# Notebook: an antibody Fv against the repressor NrdR

## The target and its site

The target is NrdR from Heyndrickxia coagulans, a transcriptional repressor that controls ribonucleotide reductase genes in bacteria. The chain used here may be only one domain of it.

Target sequence: MEETPLIVVKKDGNREEFNREKILRGLIKACEKRPVSLDQLEKISMEIEKEIRRQGYTEVSSTLIGEMVMDRLSKVDEVAYVRFASVYRQFKDLNVFLDELKELLNKNA

The binder is an antibody Fv, a heavy and a light variable domain, with each chain numbered sequentially from its first residue.

Starting design, heavy then light: VH: EVKLEESGGGLVQPGGSMKLSCVASGIIVLLSIFSWVRQSPEKGLEWVAEIRPKLQNYATHYAASVKGRFTISRDDSKSSVYLQMNNLRPEDTGIYYCTTRHFFIPITNYWGQGTSLTVSS VL: DIVLTQSPASLAVSLGQRATISCRASESLLSDELILLNWFQQRPGQPPKLLIYAASWRKSGVPARFSGSGSGTDFSLNIHPMEEDDTAMYFCQQIVKSPMTFGGGTKLEIK

All structures and binding outcomes below are computed; none has been measured in the laboratory.

The site is mostly helical, with a strand and some loop residues at one side. It mixes greasy side chains (Leu64, Met68, Met70, Tyr81, Phe97, Leu101, Leu104) with charged ones: Glu51, Glu67, Asp71 and Glu78 are acidic, while Lys11 and Arg54 are basic. The heavy chain covers the region from Glu67 through Tyr81 to the helix around Leu104. The light chain covers Thr63, Leu64 and the stretch from Glu51 to Tyr57, with light Trp57 lying across Ile52, Gln55, Tyr57, Val60 and Leu64.

## Heavy CDR-H3 beside Glu67

The first candidate carries the mutation heavy P106K, in the middle of CDR-H3. Predicted affinity is much higher, and the mutation enters the working design. The proline rests against target Glu67. The lysine's backbone hydrogen-bonds to Glu67 instead, while its side chain lies along target Arg89, a neighbor of like charge. Heavy Phe103 loses its contact with Phe91, and light Arg58 its contact with Gln55. Because proline's backbone has less capacity for hydrogen bonding than lysine's, the new bond to Glu67 may be part of the gain; the closeness to Arg89 is unlikely to help.

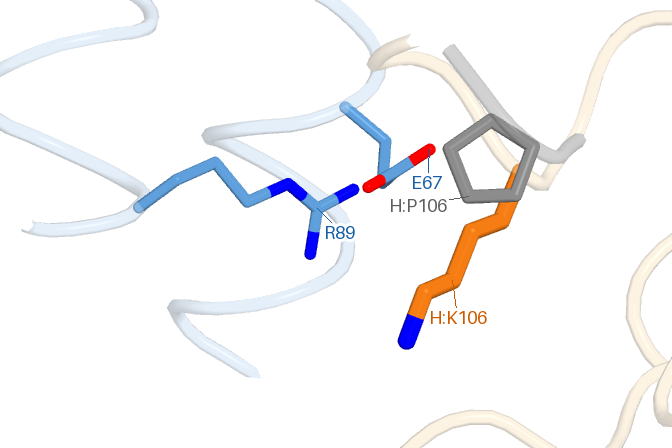
Heavy P106K near target Glu67 and Arg89, with the old side chain in gray, the new one in orange and the target's residues in blue. The close-ups each come from a single predicted structure, whose polar contacts are dashed; the text counts only contacts that most of the models share.

## The light chain along Glu51 and Arg54

The next candidate tests light R58Y in CDR-L2. The calculation disfavors it, so arginine stays. Arg58 hydrogen-bonds through its own backbone to target Arg54 and Gln55, and its side chain reaches the backbone of Arg54, despite the like charge there. Tyrosine keeps a side-chain bond to the Arg54 backbone and rests on both residues, but its backbone now bonds only to Gln55. Losing one backbone bond may explain the drop, and removing the like charge does not make up for it.

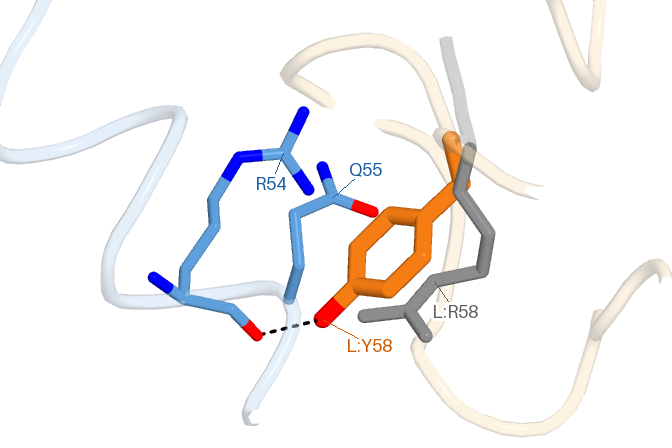
Light R58Y beside target Arg54 and Gln55.

Light Y53Q comes next, at a framework position bordering CDR-L2. It is expected to reduce affinity, and the working design keeps its tyrosine. Tyr53 hydrogen-bonds to target Glu51; Gln53 makes no steady contact with the target. Light Trp57 moves into contact with Glu51, while heavy His102 loses its contact with Tyr81. Glutamine is polar but lacks the aromatic ring, and the lost contact at Glu51 is a plausible reason for the result.

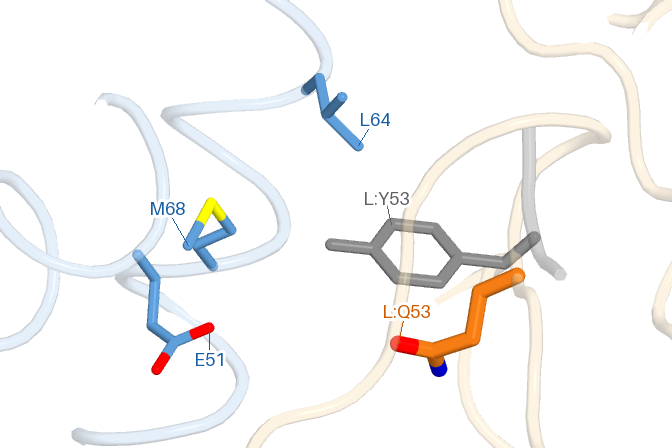
Light Y53Q, with target Glu51, Leu64 and Met68 drawn.

## Heavy CDR-H3 over Ser74, Glu78 and Tyr81

Attention moves to heavy position 102, near the start of CDR-H3, with H102Y. Predicted affinity is far lower, and the histidine is retained. His102 hydrogen-bonds to target Ser74 and rests on Ser74 and Tyr81. The tyrosine has no reliable modelled placement, so there are no new contacts to compare and the cause remains open.

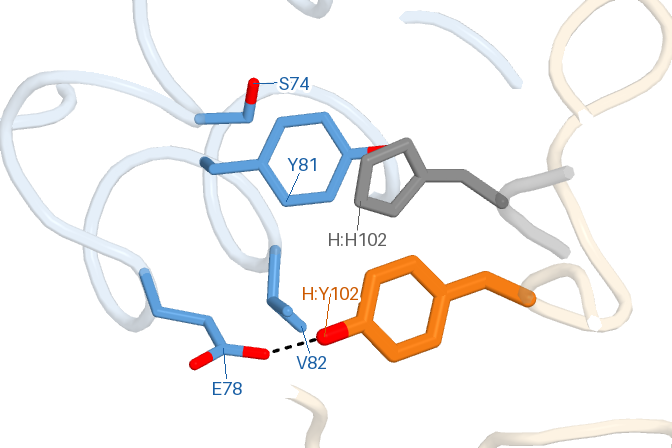
Heavy H102Y, with target Ser74, Glu78, Tyr81 and Val82 drawn.

The same position is then changed by H102K. This mutation is favored by the calculation and joins the working design. Lysine gives up the hydrogen bond to Ser74 but still lies against Ser74 and Tyr81, and it forms a salt bridge with target Glu78. Light Arg58 regains Gln55, while heavy Ile28 loses Tyr81. A positive charge facing an acidic residue is the likeliest source of the gain.

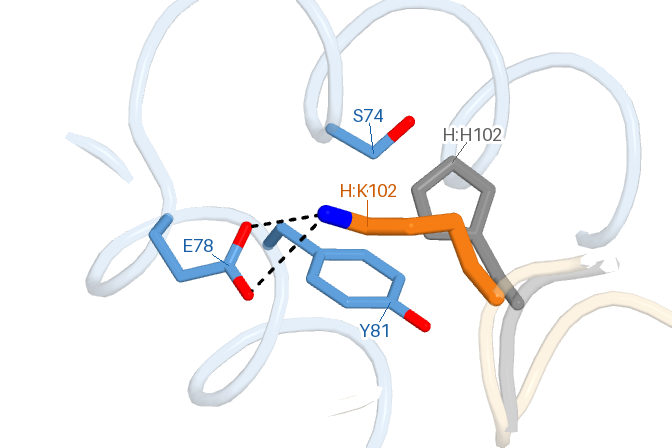
Heavy H102K, with target Ser74, Glu78 and Tyr81 drawn.

Further along the loop, heavy T108R leaves predicted affinity essentially unchanged, and threonine stays. Thr108 makes only slight contact with target Asp71, and Arg108 has no steady contact at all. Its charge is opposite to that of Asp71, yet no salt bridge appears. Heavy Leu30 and Leu31 also lose contacts, with Leu101 and Phe97 respectively, at no clear predicted cost.

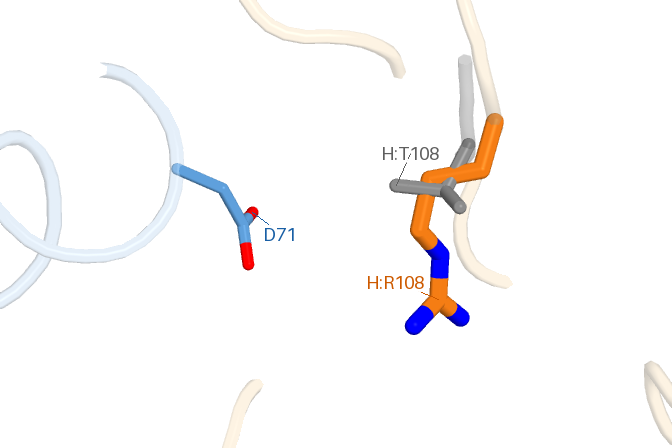
Heavy T108R near target Asp71.

## The light-chain rim: CDR-L1 and CDR-L2

Light E33D shortens an acidic side chain in CDR-L1. The predicted change is negligible, and the glutamate is kept. Glu33 lies against target Lys11; Asp33 turns to Thr63, touching it and hydrogen-bonding to it. Heavy Leu30 gains Leu105, while light Tyr53 loses its hydrogen bond to Glu51. That last loss costs nothing visible here, so the Glu51 bond alone may not account for the earlier result with Y53Q.

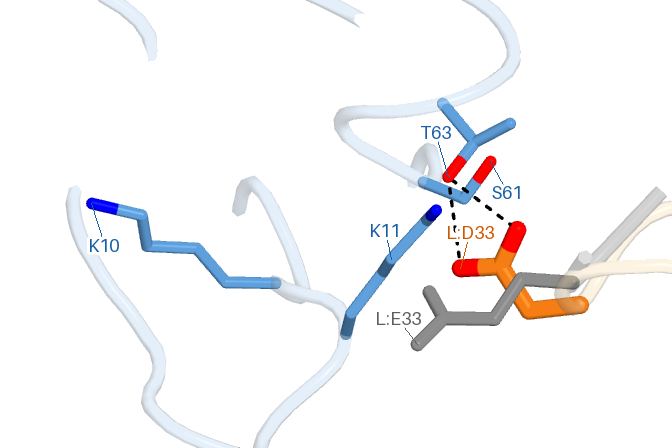
Light E33D, with target Lys10, Lys11, Ser61 and Thr63 drawn.

Light A54H puts a larger, polar ring in CDR-L2. Predicted affinity is about level with the working design, which keeps alanine. Ala54 only grazes target Leu64, whereas His54 settles against it. Heavy Leu31 gains Leu101, and light Arg58 again loses Gln55. The added contact is probably too modest to matter, or is offset elsewhere.

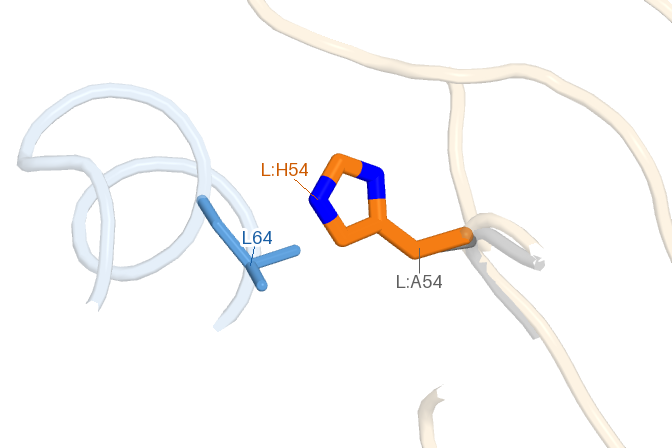
Light A54H beside target Leu64.

Light E33P returns to CDR-L1 and removes the charge altogether. The calculation sees no real difference, and Glu33 remains. Contact moves from Lys11 to Thr63, and heavy Phe104 gains a contact with Val82. Since aspartate and proline both score level with glutamate, the acidic charge at this position seems to contribute little.

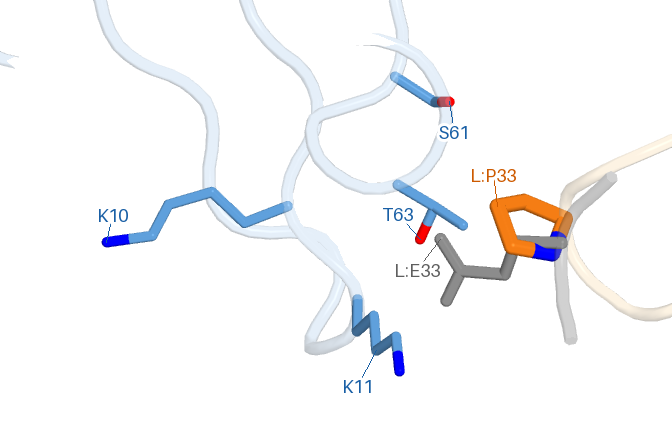
Light E33P, with target Lys10, Lys11, Ser61 and Thr63 drawn.

At light position 60, also in CDR-L2, S60D introduces a negative charge near target Arg54. Predicted affinity hardly moves, and serine is retained. Both residues make only a glancing contact with Arg54, and the aspartate forms no salt bridge, which fits the flat result. Heavy Phe104 picks up Val82 in this model too.

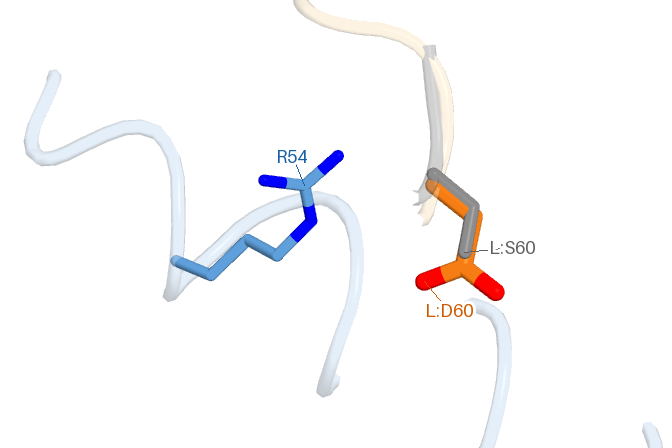
Light S60D near target Arg54.

## Heavy CDR-H2 and the Leu104 helix

Heavy K54F exchanges a charged side chain in CDR-H2 for an aromatic one. The outcome is a predicted tie, so lysine stays. Lys54 is by now only lightly in touch with target Leu104, and Phe54 finds no steady partner. Heavy Tyr110 loses its hydrogen bond to Asp71, and light Arg58 loses its contact with Gln55. An aromatic ring appears to gain nothing here because it does not reach the greasy surface nearby.

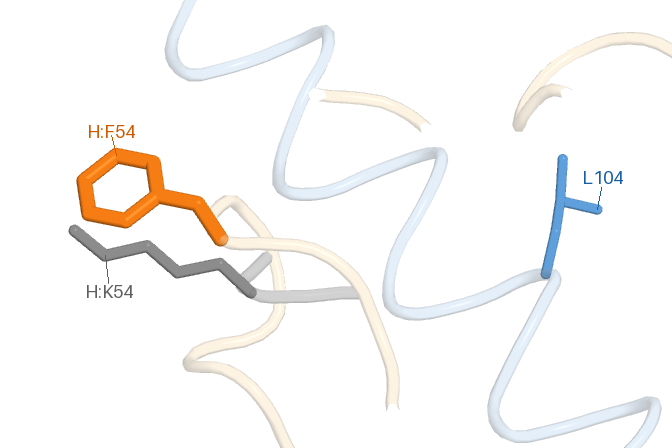
Heavy K54F near target Leu104.

## Heavy position 102 again

Heavy K102R compares two positively charged side chains. Predicted affinity is practically the same, and the working design keeps lysine. Arginine preserves the salt bridge with Glu78 and the contacts with Ser74 and Tyr81, and adds hydrogen bonds to both the side chain and the backbone of Ser74. That these bonds bring no clear gain suggests that the shared positive charge matters more than extra polar contact with Ser74.

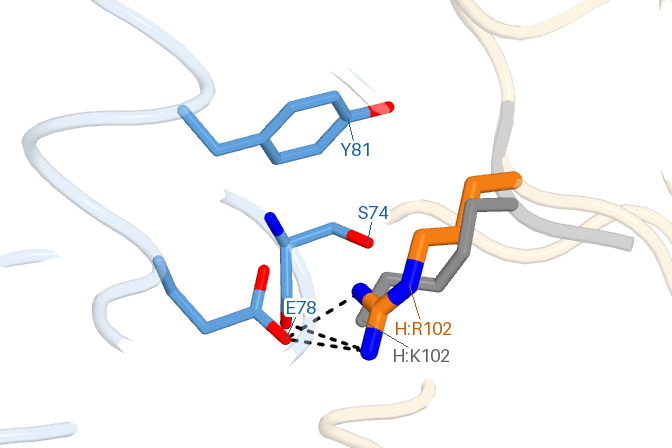
Heavy K102R, with target Ser74, Glu78 and Tyr81 drawn.

## Hydrophobic residues of CDR-H2 and CDR-H3

One candidate combines three heavy-chain mutations: L55I in CDR-H2, with F103W and F104L in CDR-H3. Together they are expected to enhance affinity, and all three enter the working design. Ile55 keeps Leu55's contact with target Phe97. Trp103 replaces a phenylalanine that only brushes Tyr81; its backbone hydrogen-bonds to Tyr81 and its side chain meets Leu94. Leu104 also meets Leu94, but gives up Phe104's backbone bonds to Tyr81 and Arg89 and its contacts with Tyr81, Ala85 and Phe97. Nearby, heavy Leu30 gains Leu105 and Leu31 trades Phe97 for Leu101. The new contacts at Leu94 may contribute, but no candidate separates the three mutations, so none can be credited alone.

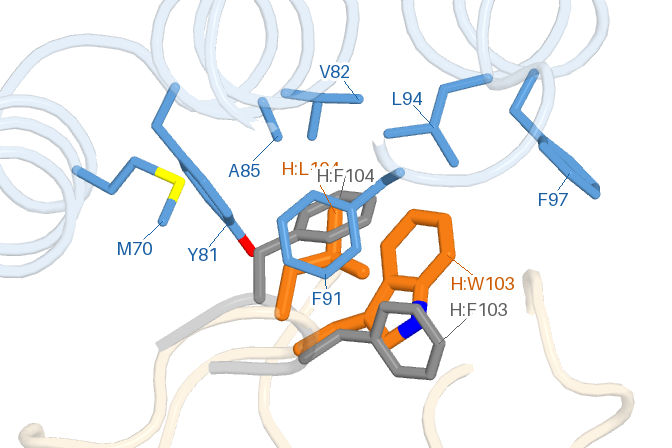
Heavy F103W and F104L, with target Met70, Tyr81, Val82, Ala85, Phe91, Leu94 and Phe97 drawn.

Heavy K102N then replaces the lysine with a neutral polar residue. The calculation strongly disfavors it, and Lys102 remains. Asn102 still touches target Tyr81 and adds a hydrogen bond to it, but the salt bridge with Glu78 is gone. Heavy Trp103 also loses its backbone bond to Tyr81, and heavy Ile107 its contact with Met68. Losing the positive charge opposite Glu78 is the simplest explanation.

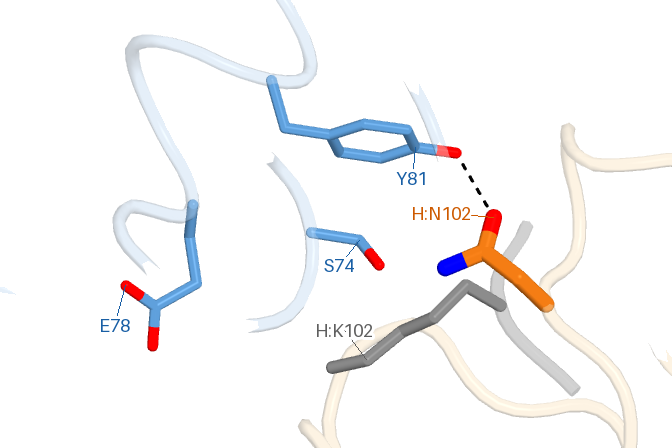
Heavy K102N, with target Ser74, Glu78 and Tyr81 drawn.

## Combined mutations across both chains

The next candidate joins heavy I107N with light L34R and light S56T. Predicted affinity is lower, and none of the three is adopted. Asn107 keeps the backbone bond to target Glu67 but loses contact with Met68. Arg34 gains a salt bridge with Glu67, yet it loses Leu64 and sits near the like-charged Arg89. Thr56 repeats the contacts of Ser56 with Tyr57. Placing polar side chains where greasy ones meet Met68 and Leu64 may be what hurts, though the mutations are not tested apart.

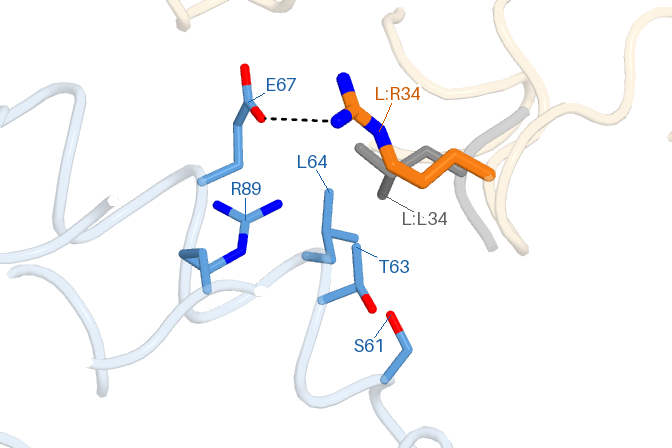
Light L34R, with target Ser61, Thr63, Leu64, Glu67 and Arg89 drawn.

Another candidate brings together heavy I28L and L31I in CDR-H1 and light S56G in CDR-L2. It too is disfavored by the calculation, and the working design is unchanged. Leu28 keeps target Glu78 and adds Leu101 and Leu105. Ile31 gains Phe97 but loses Leu101 and its backbone bond to Glu78. Gly56 retains its backbone bond to Tyr57 without the side-chain contact. The lost bond and the lost contact are possible causes, but the contacts cannot apportion the effect.

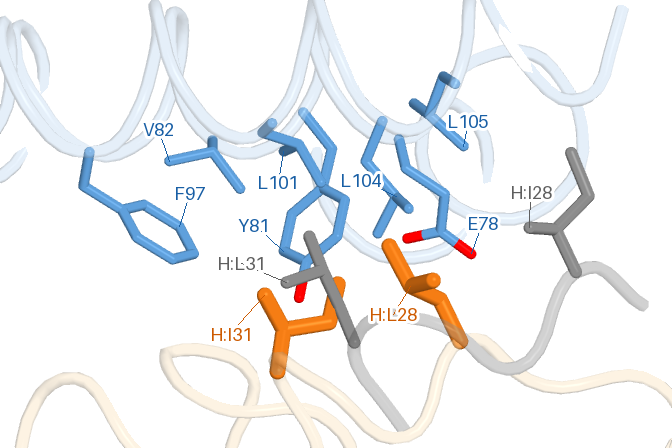
Heavy I28L and L31I, with target Glu78, Tyr81, Val82, Phe97, Leu101, Leu104 and Leu105 drawn.

## The final design

The best design overall is the working design as it now stands: the starting Fv with heavy L55I, H102K, F103W, F104L and P106K, and an unchanged light chain. Its predicted affinity is far higher than the start's.

Final design, heavy then light: VH: EVKLEESGGGLVQPGGSMKLSCVASGIIVLLSIFSWVRQSPEKGLEWVAEIRPKIQNYATHYAASVKGRFTISRDDSKSSVYLQMNNLRPEDTGIYYCTTRKWLIKITNYWGQGTSLTVSS VL: DIVLTQSPASLAVSLGQRATISCRASESLLSDELILLNWFQQRPGQPPKLLIYAASWRKSGVPARFSGSGSGTDFSLNIHPMEEDDTAMYFCQQIVKSPMTFGGGTKLEIK

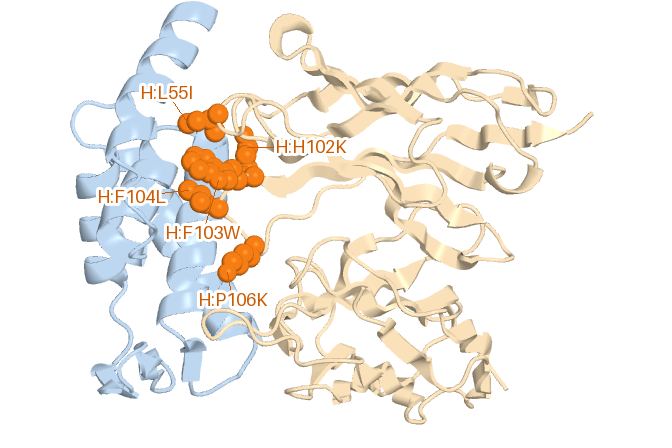
The whole final complex, with the target in pale blue, the binder in pale orange and the side chains that differ from the start as orange spheres.

## What this target wants from a binder

The predictions favor a positive charge at heavy 102, facing target Glu78. Lysine and arginine are level there, histidine is weaker, and tyrosine and asparagine are far worse. At heavy 106 they favor lysine over proline by a wide margin, perhaps through the backbone bond to Glu67; no other residue is tried.

Greasy side chains suit the surface formed by Tyr81, Leu94, Phe97 and the Leu101 to Leu105 helix. Isoleucine at heavy 55, tryptophan at 103 and leucine at 104 are favored as a set, with their separate shares unknown. Heavy Ile28, Leu31 and Ile107 and light Leu34 and Ser56 are best left alone for now, since the groups that alter them are predicted to be worse, without showing which member is to blame.

On the light chain, Arg58 is preferred to tyrosine beside Arg54, and Tyr53 to glutamine near Glu51. Trp57, never varied, covers a broad patch around Leu64 and looks worth keeping. Light 33, 54 and 60 and heavy 54 and 108 tolerate the changes tried, so they offer little predicted gain but some freedom.

What to avoid most clearly is a neutral side chain at heavy 102. A complementary charge placed nearby is not enough by itself: heavy T108R and light S60D form no salt bridge and bring no predicted benefit.